# Reading a nanobody interface with a DUF1488 protein, mutation by mutation

The target, a DUF1488 domain-containing protein from Hyphomicrobiales: MTIQFPNESRYYDAALHAVRFPGHDGAMDAPFFVDEDALKQIQPGTGSDEAGLLDAFDLSREKIHTAAARV

The starting nanobody: QVQLQESGGGLVQAGGSLRLSCAASGSISSAYGVTWYRQAPGKQREWVATMYRSGNINYASSVEGRFTLSRDNAKNTVYLQMNSLKPEDTAVYYCNLKGGSDEYWGQGTQVTVSS

Here is the predicted structure of the unmutated complex.
């Protein structure tokens, strides 16, 4: 079973200080999260506020989806 | 498809200024980010600054306060204003544009800062 990310929406989760994004396994959606530490490893200079995390996610979306699909 | 062309590099004395340009063959307003990198001989490529689609701009600590990114959407061009240049800023500077899964690089422009 392969997780795909056809829905490119994303959302800042304040409780987790992370970006939430949907994945899909062919039948249903599942939530995925990428936090500040992970984003900073992928995108140097990631801002620590909500806008910074969302900007970094949008710039690095492909890498994040690839990493998440392996789990 | 987008092609990128860097220009504005050259030889300058320490303390001097240069403005680099990254001209795109297509619109840059929809790109997720425009990034400058630099690479000195024998070193790994170093991130310098990124301008995001949101309008936010982040700089590496080594250049913050001295370098300024800006863009002109009508000309599809991003500028890197480099002030108070130091010999350690000597490198080939590369422009990178990223729109989702698509990534584009320029050929690089040499900046040499003499003491």
């Amino acid at each position: 079973m392969t997780i795909q990310f056809p829905n490119e929406s994303r959302y800042y989760d304040a409780a987790l200080h992370a970006v939430r994004f949907p994945g899909h396994d062919g039948a249903m959606d599942a939530p995925f999260f990428v936090d500040e530490d992970a984003l900073k490893q992928i995108q140097p200079g990631t801002g620590s506020d909500e806008a910074g995390l969302l900007d970094a996610f949008d710039l690095s979306r492909e890498k994040i989806h690839t990493a998440a699909a392996r789990v | 498809q987008v092609q990128l062309q860097e220009s504005g590099g050259g030889l300058v004395q320490a303390g001097g200024s240069l403005r680099l340009s990254c001209a795109a063959s297509g619109s840059i307003s929809s790109a997720y980010g425009v990034t400058w990198y630099r690479q000195a001989p024998g070193k790994q490529r170093e991130w310098v600054a990124t301008m995001y689609r949101s309008g936010n701009i982040n700089y590496a600590s080594s250049v913050e306060g001295r370098f300024t990114l800006s863009r002109d959407n009508a000309k599809n061009t991003v500028y890197l204003q480099m002030n108070s240049l130091k010999p350690e800023d000597t490198a080939v500077y590369y422009c990178n544009l990223k729109g989702g899964s698509d990534e584009y690089w320029g050929q690089g422009t040499q900046v040499t800062v003499s003491s």

The site on the target combines a loop, Gln43 to Gly47, with a helical surface where Ala56 and Leu59 lie among the charged Asp55, Asp58, Glu62 and Lys63. Numbering is sequential along each chain, with no antibody scheme. All structures and binding outcomes here are computed, and none has been tested experimentally.

Each variant mutates the nanobody and is compared with the incumbent, the best design so far.

## 1. Gly33Ile

Gly33, in CDR1, only grazes the target's Leu59. With isoleucine there, the variant is a poorer predicted binder and is dropped. It has no reliable docked model, and a branched side chain may simply not fit.

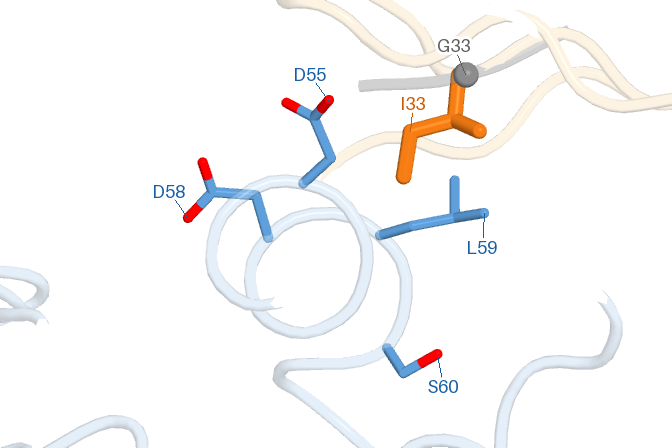
Gly33Ile overlaid on the earlier pose near target Asp55, Asp58, Leu59 and Ser60, with the old side chain gray, the new one orange and target residues blue. The close-ups each come from a single predicted structure, whose polar contacts are dashed; the text counts only contacts that most of the models share.

## 2. Asn58Asp

Asn58, in CDR2, rests against target Gly45 and hydrogen-bonds to its backbone. The aspartate variant underperforms in silico, with an uncertain pose. Aspartate keeps the shape but lacks the amide NH2, so a lost hydrogen-bond donor is a plausible cause.

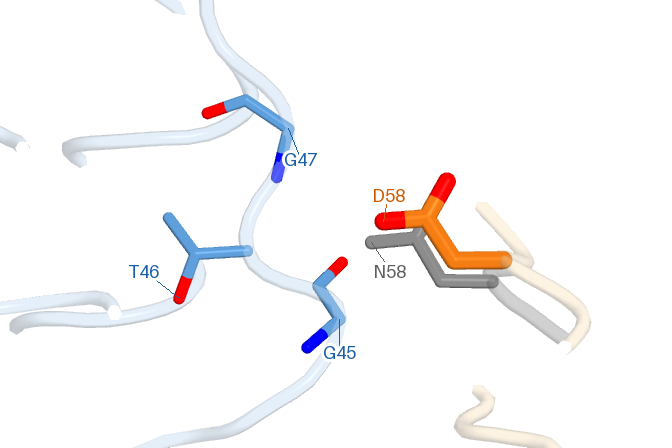
Asn58Asp beside target Gly45, Thr46 and Gly47.

## 3. Tyr52Phe

Tyr52, in CDR2, packs against target Asp55 and Leu59. Removing its hydroxyl gives a far better predicted binder, which becomes the incumbent.

Phe52 keeps both contacts and adds target Gln43 and Ala56. Elsewhere, the nanobody's Arg53 now meets Leu59, and its Lys98 hydrogen-bonds to Gln43 and Ser60. The hydroxyl was probably costly to bury, and the bare ring may seat more snugly between loop and helix.

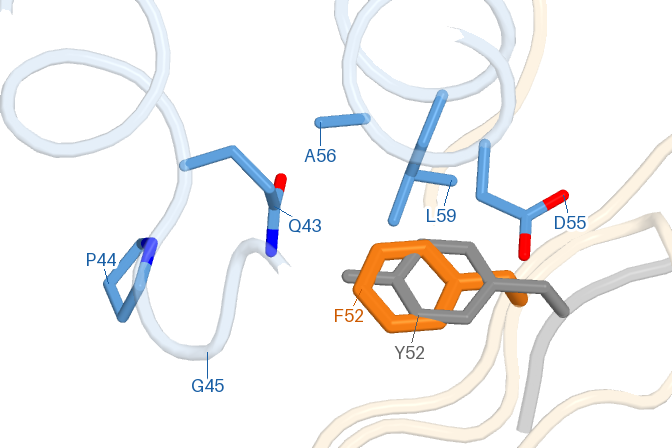
Tyr52Phe with target Gln43 to Gly45, Asp55, Ala56 and Leu59.

## 4. Thr50Arg

Thr50, in CDR2, lies at the edge of contact with target Gln43, Pro44 and Leu59. Arginine underperforms badly in silico and is discarded. The complex cannot be modeled with confidence, perhaps because a long, charged side chain crowds this space.

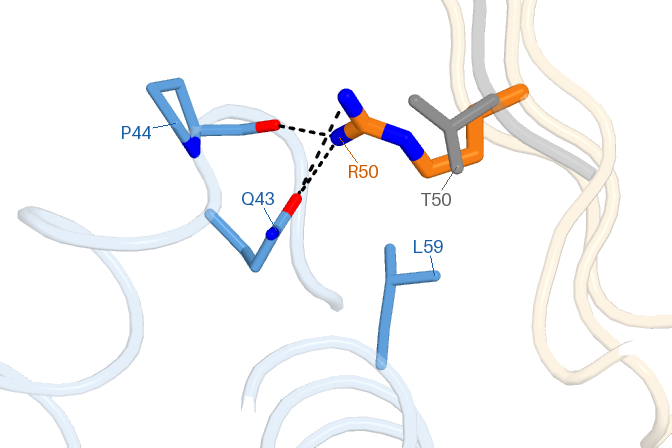
Thr50Arg near target Gln43, Pro44 and Leu59.

## 5. Arg53Val

Arg53, in CDR2, hydrogen-bonds to the backbone of target Asp58 and leans on Leu59, but sits near the like-charged Arg61. Valine leaves predicted binding about level, so the incumbent stays.

Val53 only brushes Asp58, and the nanobody's Phe52 loses touch with Gln43. Relief from charge repulsion may offset the lost contacts.

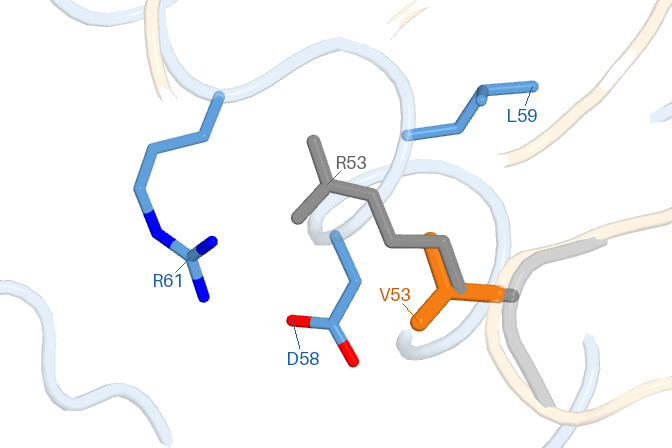
Arg53Val with target Asp58, Leu59 and Arg61.

## 6. Ser54Ile

Ser54, in CDR2, hydrogen-bonds to target Asp55. Isoleucine makes a much poorer predicted binder, without a dependable pose. The likely trouble is that a carboxylate loses its hydroxyl partner and faces a bulky hydrocarbon.

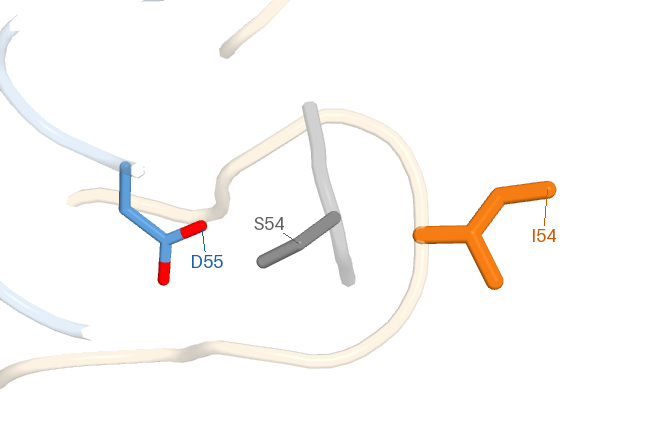
Ser54Ile overlaid on the earlier pose beside target Asp55.

## 7. Gly33Ser

In the Phe52 incumbent, Gly33 still makes only marginal contact with target Leu59. The serine variant underperforms by a wide margin in silico, and its placement is unresolved. Since serine is small, either space is very tight or CDR1 needs a backbone shape that favors glycine.

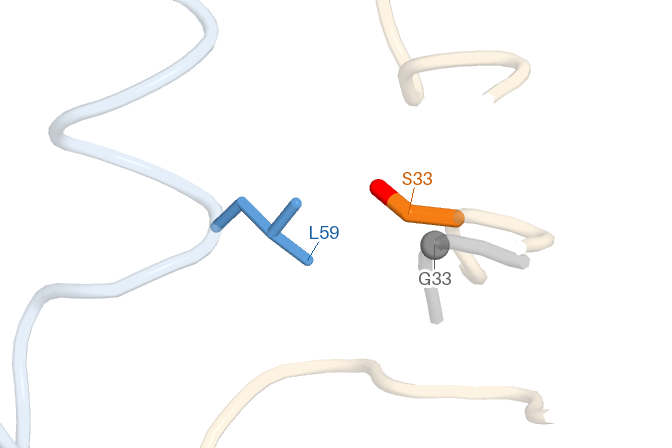
Gly33Ser near target Leu59.

## 8. Ser101Asp

Ser101, in CDR3, just reaches target Glu62. Aspartate performs about the same in silico and is not kept. It packs against Glu62 but brings two negative charges together. These effects may cancel, or this position may matter little.

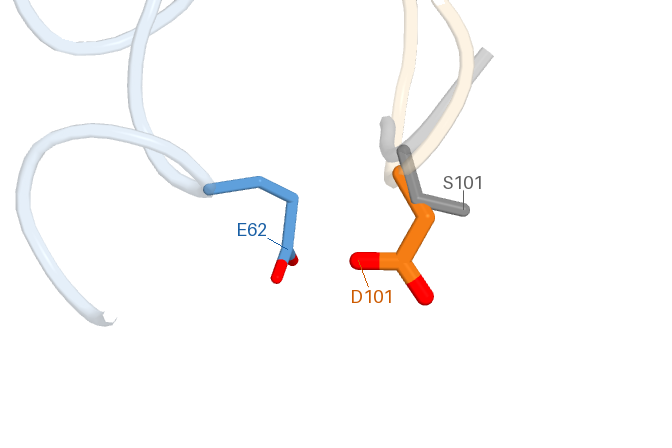
Ser101Asp beside target Glu62.

## 9. Lys98Tyr

Lys98, in CDR3, hydrogen-bonds to target Gln43 and Ser60 and packs on Leu59, close to the positive Lys63. The tyrosine variant is a comparable predicted binder, and the incumbent holds.

Tyr98 lies against Leu59, Ser60 and Lys63, while the nanobody's Phe52 picks up Gly45. Extra packing and less repulsion seem to balance the lost hydrogen bonds.

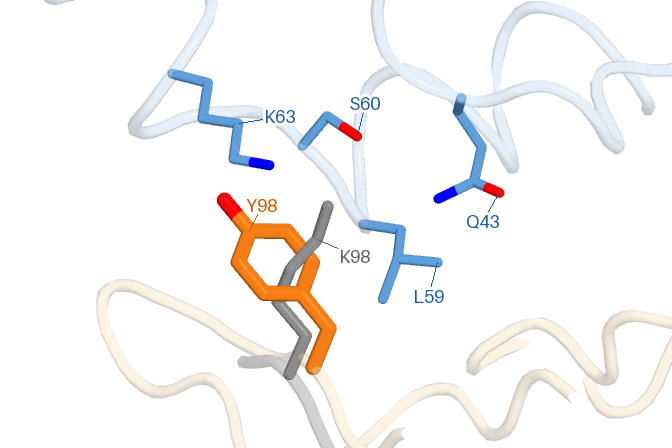
Lys98Tyr with target Gln43, Leu59, Ser60 and Lys63.

## 10. Phe52Leu

The nanobody's Phe52 contacts target Gln43, Asp55, Ala56 and Leu59. Leucine yields a far poorer predicted binder with no trustworthy pose. Hydrophobicity alone appears insufficient, and spanning loop and helix probably takes a broad, flat ring.

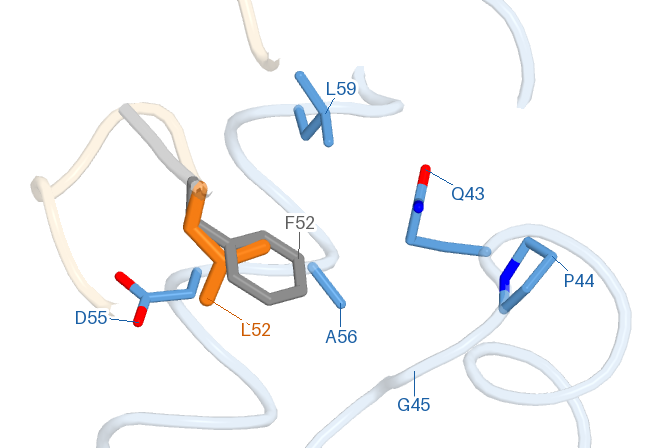
Phe52Leu overlaid on the earlier pose with target Gln43 to Gly45, Asp55, Ala56 and Leu59.

## 11. Arg53Phe

The nanobody's Arg53 still bonds to the backbone of target Asp58 and touches Leu59, with Arg61 nearby. The phenylalanine variant outperforms the incumbent in silico and replaces it, carrying Phe52 along.

Phe53 gives up the hydrogen bond but packs against both Asp58 and Leu59. Valine also removed the positive charge and only broke even, which suggests that the gain needs the larger ring's packing.

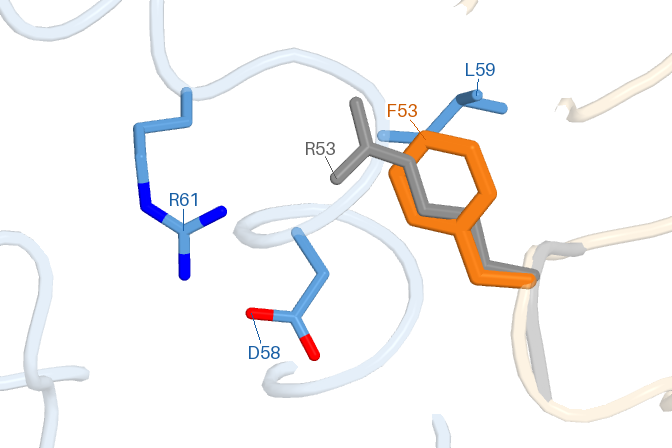
Arg53Phe with target Asp58, Leu59 and Arg61.

## 12. Gly33Ala

Alanine adds one methyl group to the nanobody's Gly33, which skims target Leu59. The result is a much poorer predicted binder whose docking is uncertain. Serine's polarity was therefore probably not the main problem, since even a minimal nonpolar side chain is costly.

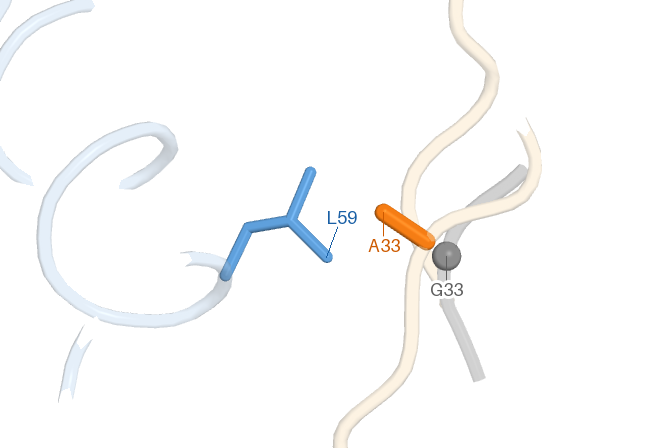
Gly33Ala overlaid on the earlier pose near target Leu59.

## 13. Asn56Ile

Asn56, in CDR2, joins Ser54 in hydrogen-bonding to target Asp55. Isoleucine underperforms in silico and is set aside. It cannot form that bond and hardly reaches Asp55, supporting the idea that this carboxylate wants polar partners.

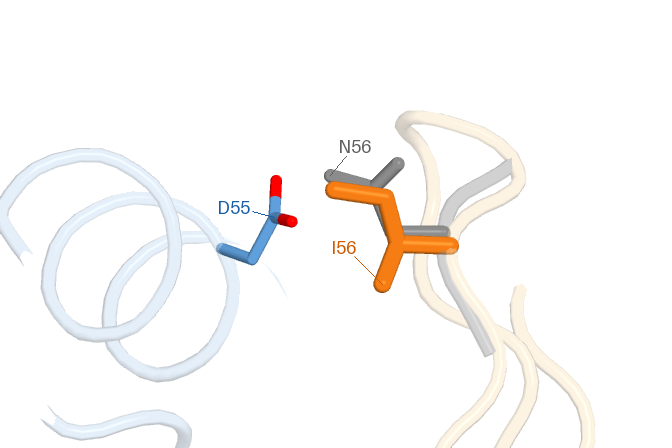
Asn56Ile beside target Asp55.

## 14. Gly33Ile

This mutation returns with Phe52 and Phe53 in place, and Gly33 still barely in reach of target Leu59. The variant is a far poorer predicted binder, again lacking a credible pose. The CDR2 changes apparently do nothing to accommodate a side chain here.

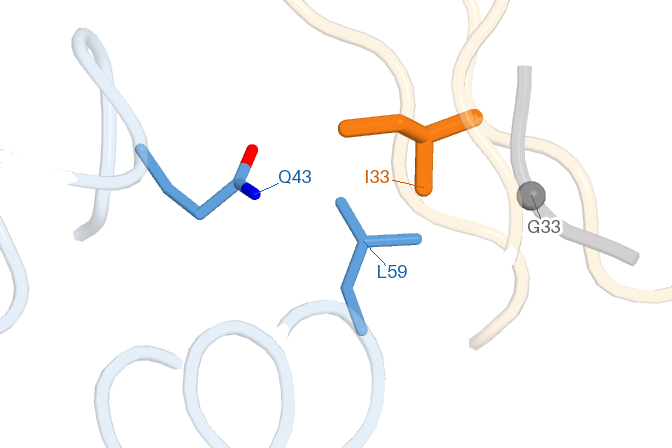
Gly33Ile near target Gln43 and Leu59.

## 15. Lys98Glu and Ser101Gly

Two CDR3 residues change together. In this incumbent, Lys98 hydrogen-bonds to target Gln43 and packs on Leu59 near Lys63, while Ser101 rests against Glu62. The double mutant is a better predicted binder and takes over as incumbent.

Glu98 retains the Gln43 bond and Leu59 contact and forms a salt bridge with Lys63, as does the nanobody's unchanged Glu103. Gly101 scarcely meets Glu62, and Phe52 loses its Gln43 contact. Turning repulsion into attraction is an appealing explanation, but glycine could also let the loop resettle. Neither mutation is tested alone, so the credit belongs to the pair.

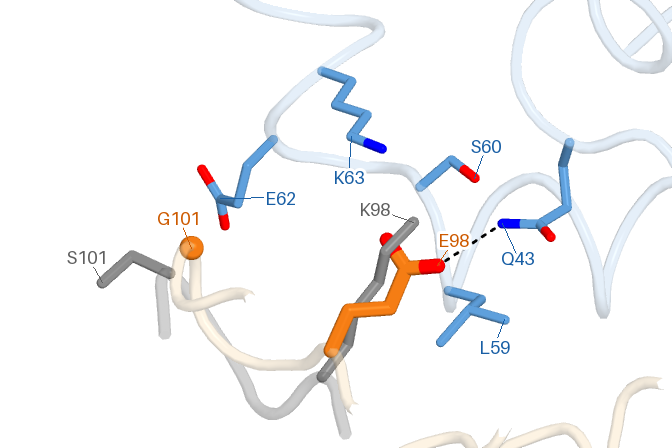
Lys98Glu and Ser101Gly with target Gln43, Leu59, Ser60, Glu62 and Lys63.

## 16. Phe52Asn and Phe53Trp

The nanobody's Phe52 now packs against target Gly45, Asp55, Ala56 and Leu59, and Phe53 against Asp58 and Leu59. Changing both produces a variant that underperforms severely in silico, with no well-defined pose. Losing the ring at 52 would fit the leucine result, but tryptophan may also be too large, and the effects cannot be separated.

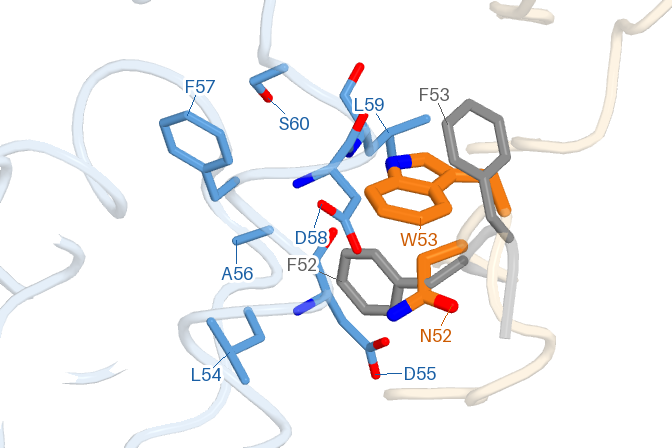
Phe52Asn and Phe53Trp overlaid on the earlier pose along target Leu54 to Ser60.

## 17. Phe52His

Histidine offers a smaller, polar ring where the nanobody's Phe52 meets target Gly45, Asp55, Ala56 and Leu59. It gives a poorer predicted binder and is not adopted.

His52 hydrogen-bonds to the Gly45 backbone and keeps Asp55, but no longer packs on Ala56 or Leu59. The nanobody's Asn58 also loses its own bond to Gly45. In effect, the variant seems to swap one hydrogen bond for another while giving up nonpolar contact.

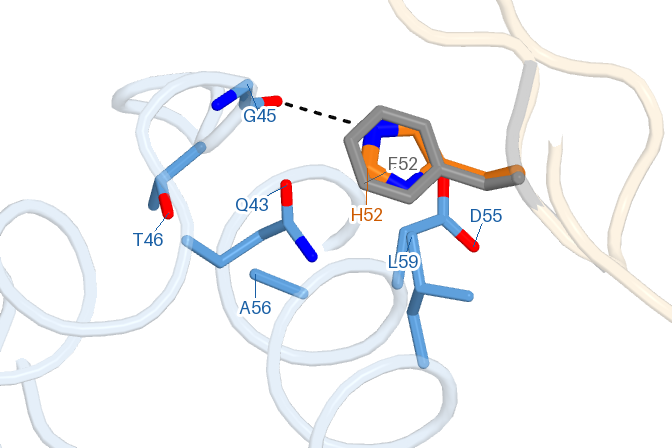
Phe52His with target Gln43, Gly45, Thr46, Asp55, Ala56 and Leu59.

## The resulting design

The best design overall is variant 15, which carries Tyr52Phe, Arg53Phe, Lys98Glu and Ser101Gly. It is a far better predicted binder than the starting nanobody, and its interface is modeled with confidence.

Its sequence: QVQLQESGGGLVQAGGSLRLSCAASGSISSAYGVTWYRQAPGKQREWVATMFFSGNINYASSVEGRFTLSRDNAKNTVYLQMNSLKPEDTAVYYCNLEGGGDEYWGQGTQVTVSS

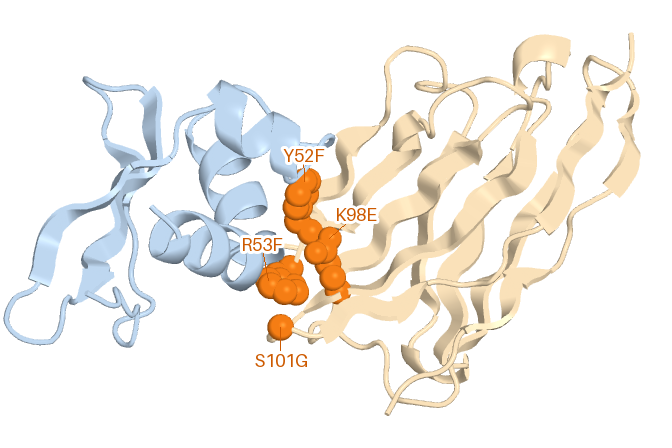
The final complex, with the target pale blue, the nanobody pale orange and side chains that differ from the start as orange spheres.

## What this target wants

The predictions favor nonpolar aromatic packing around target Leu59. At nanobody position 52, phenylalanine spans loop and helix and does better than tyrosine, leucine or histidine. A second phenylalanine at 53 covers target Asp58 and Leu59 without putting a positive charge near Arg61.

Around those rings, the models favor small polar side chains: Ser54 and Asn56 for target Asp55, and Asn58 for the Gly45 backbone. Framework Trp47 packs on target Pro44 and Gly45, though it is never varied. In CDR3, Glu98 and Glu103 complement target Lys63, with the caveat that Glu98 is only assessed alongside Gly101.

The predictions argue against isoleucine at nanobody positions 54 and 56, aspartate at 58 and arginine at 50. They also favor keeping Gly33: it makes almost no contact, yet every replacement tried weakens predicted binding.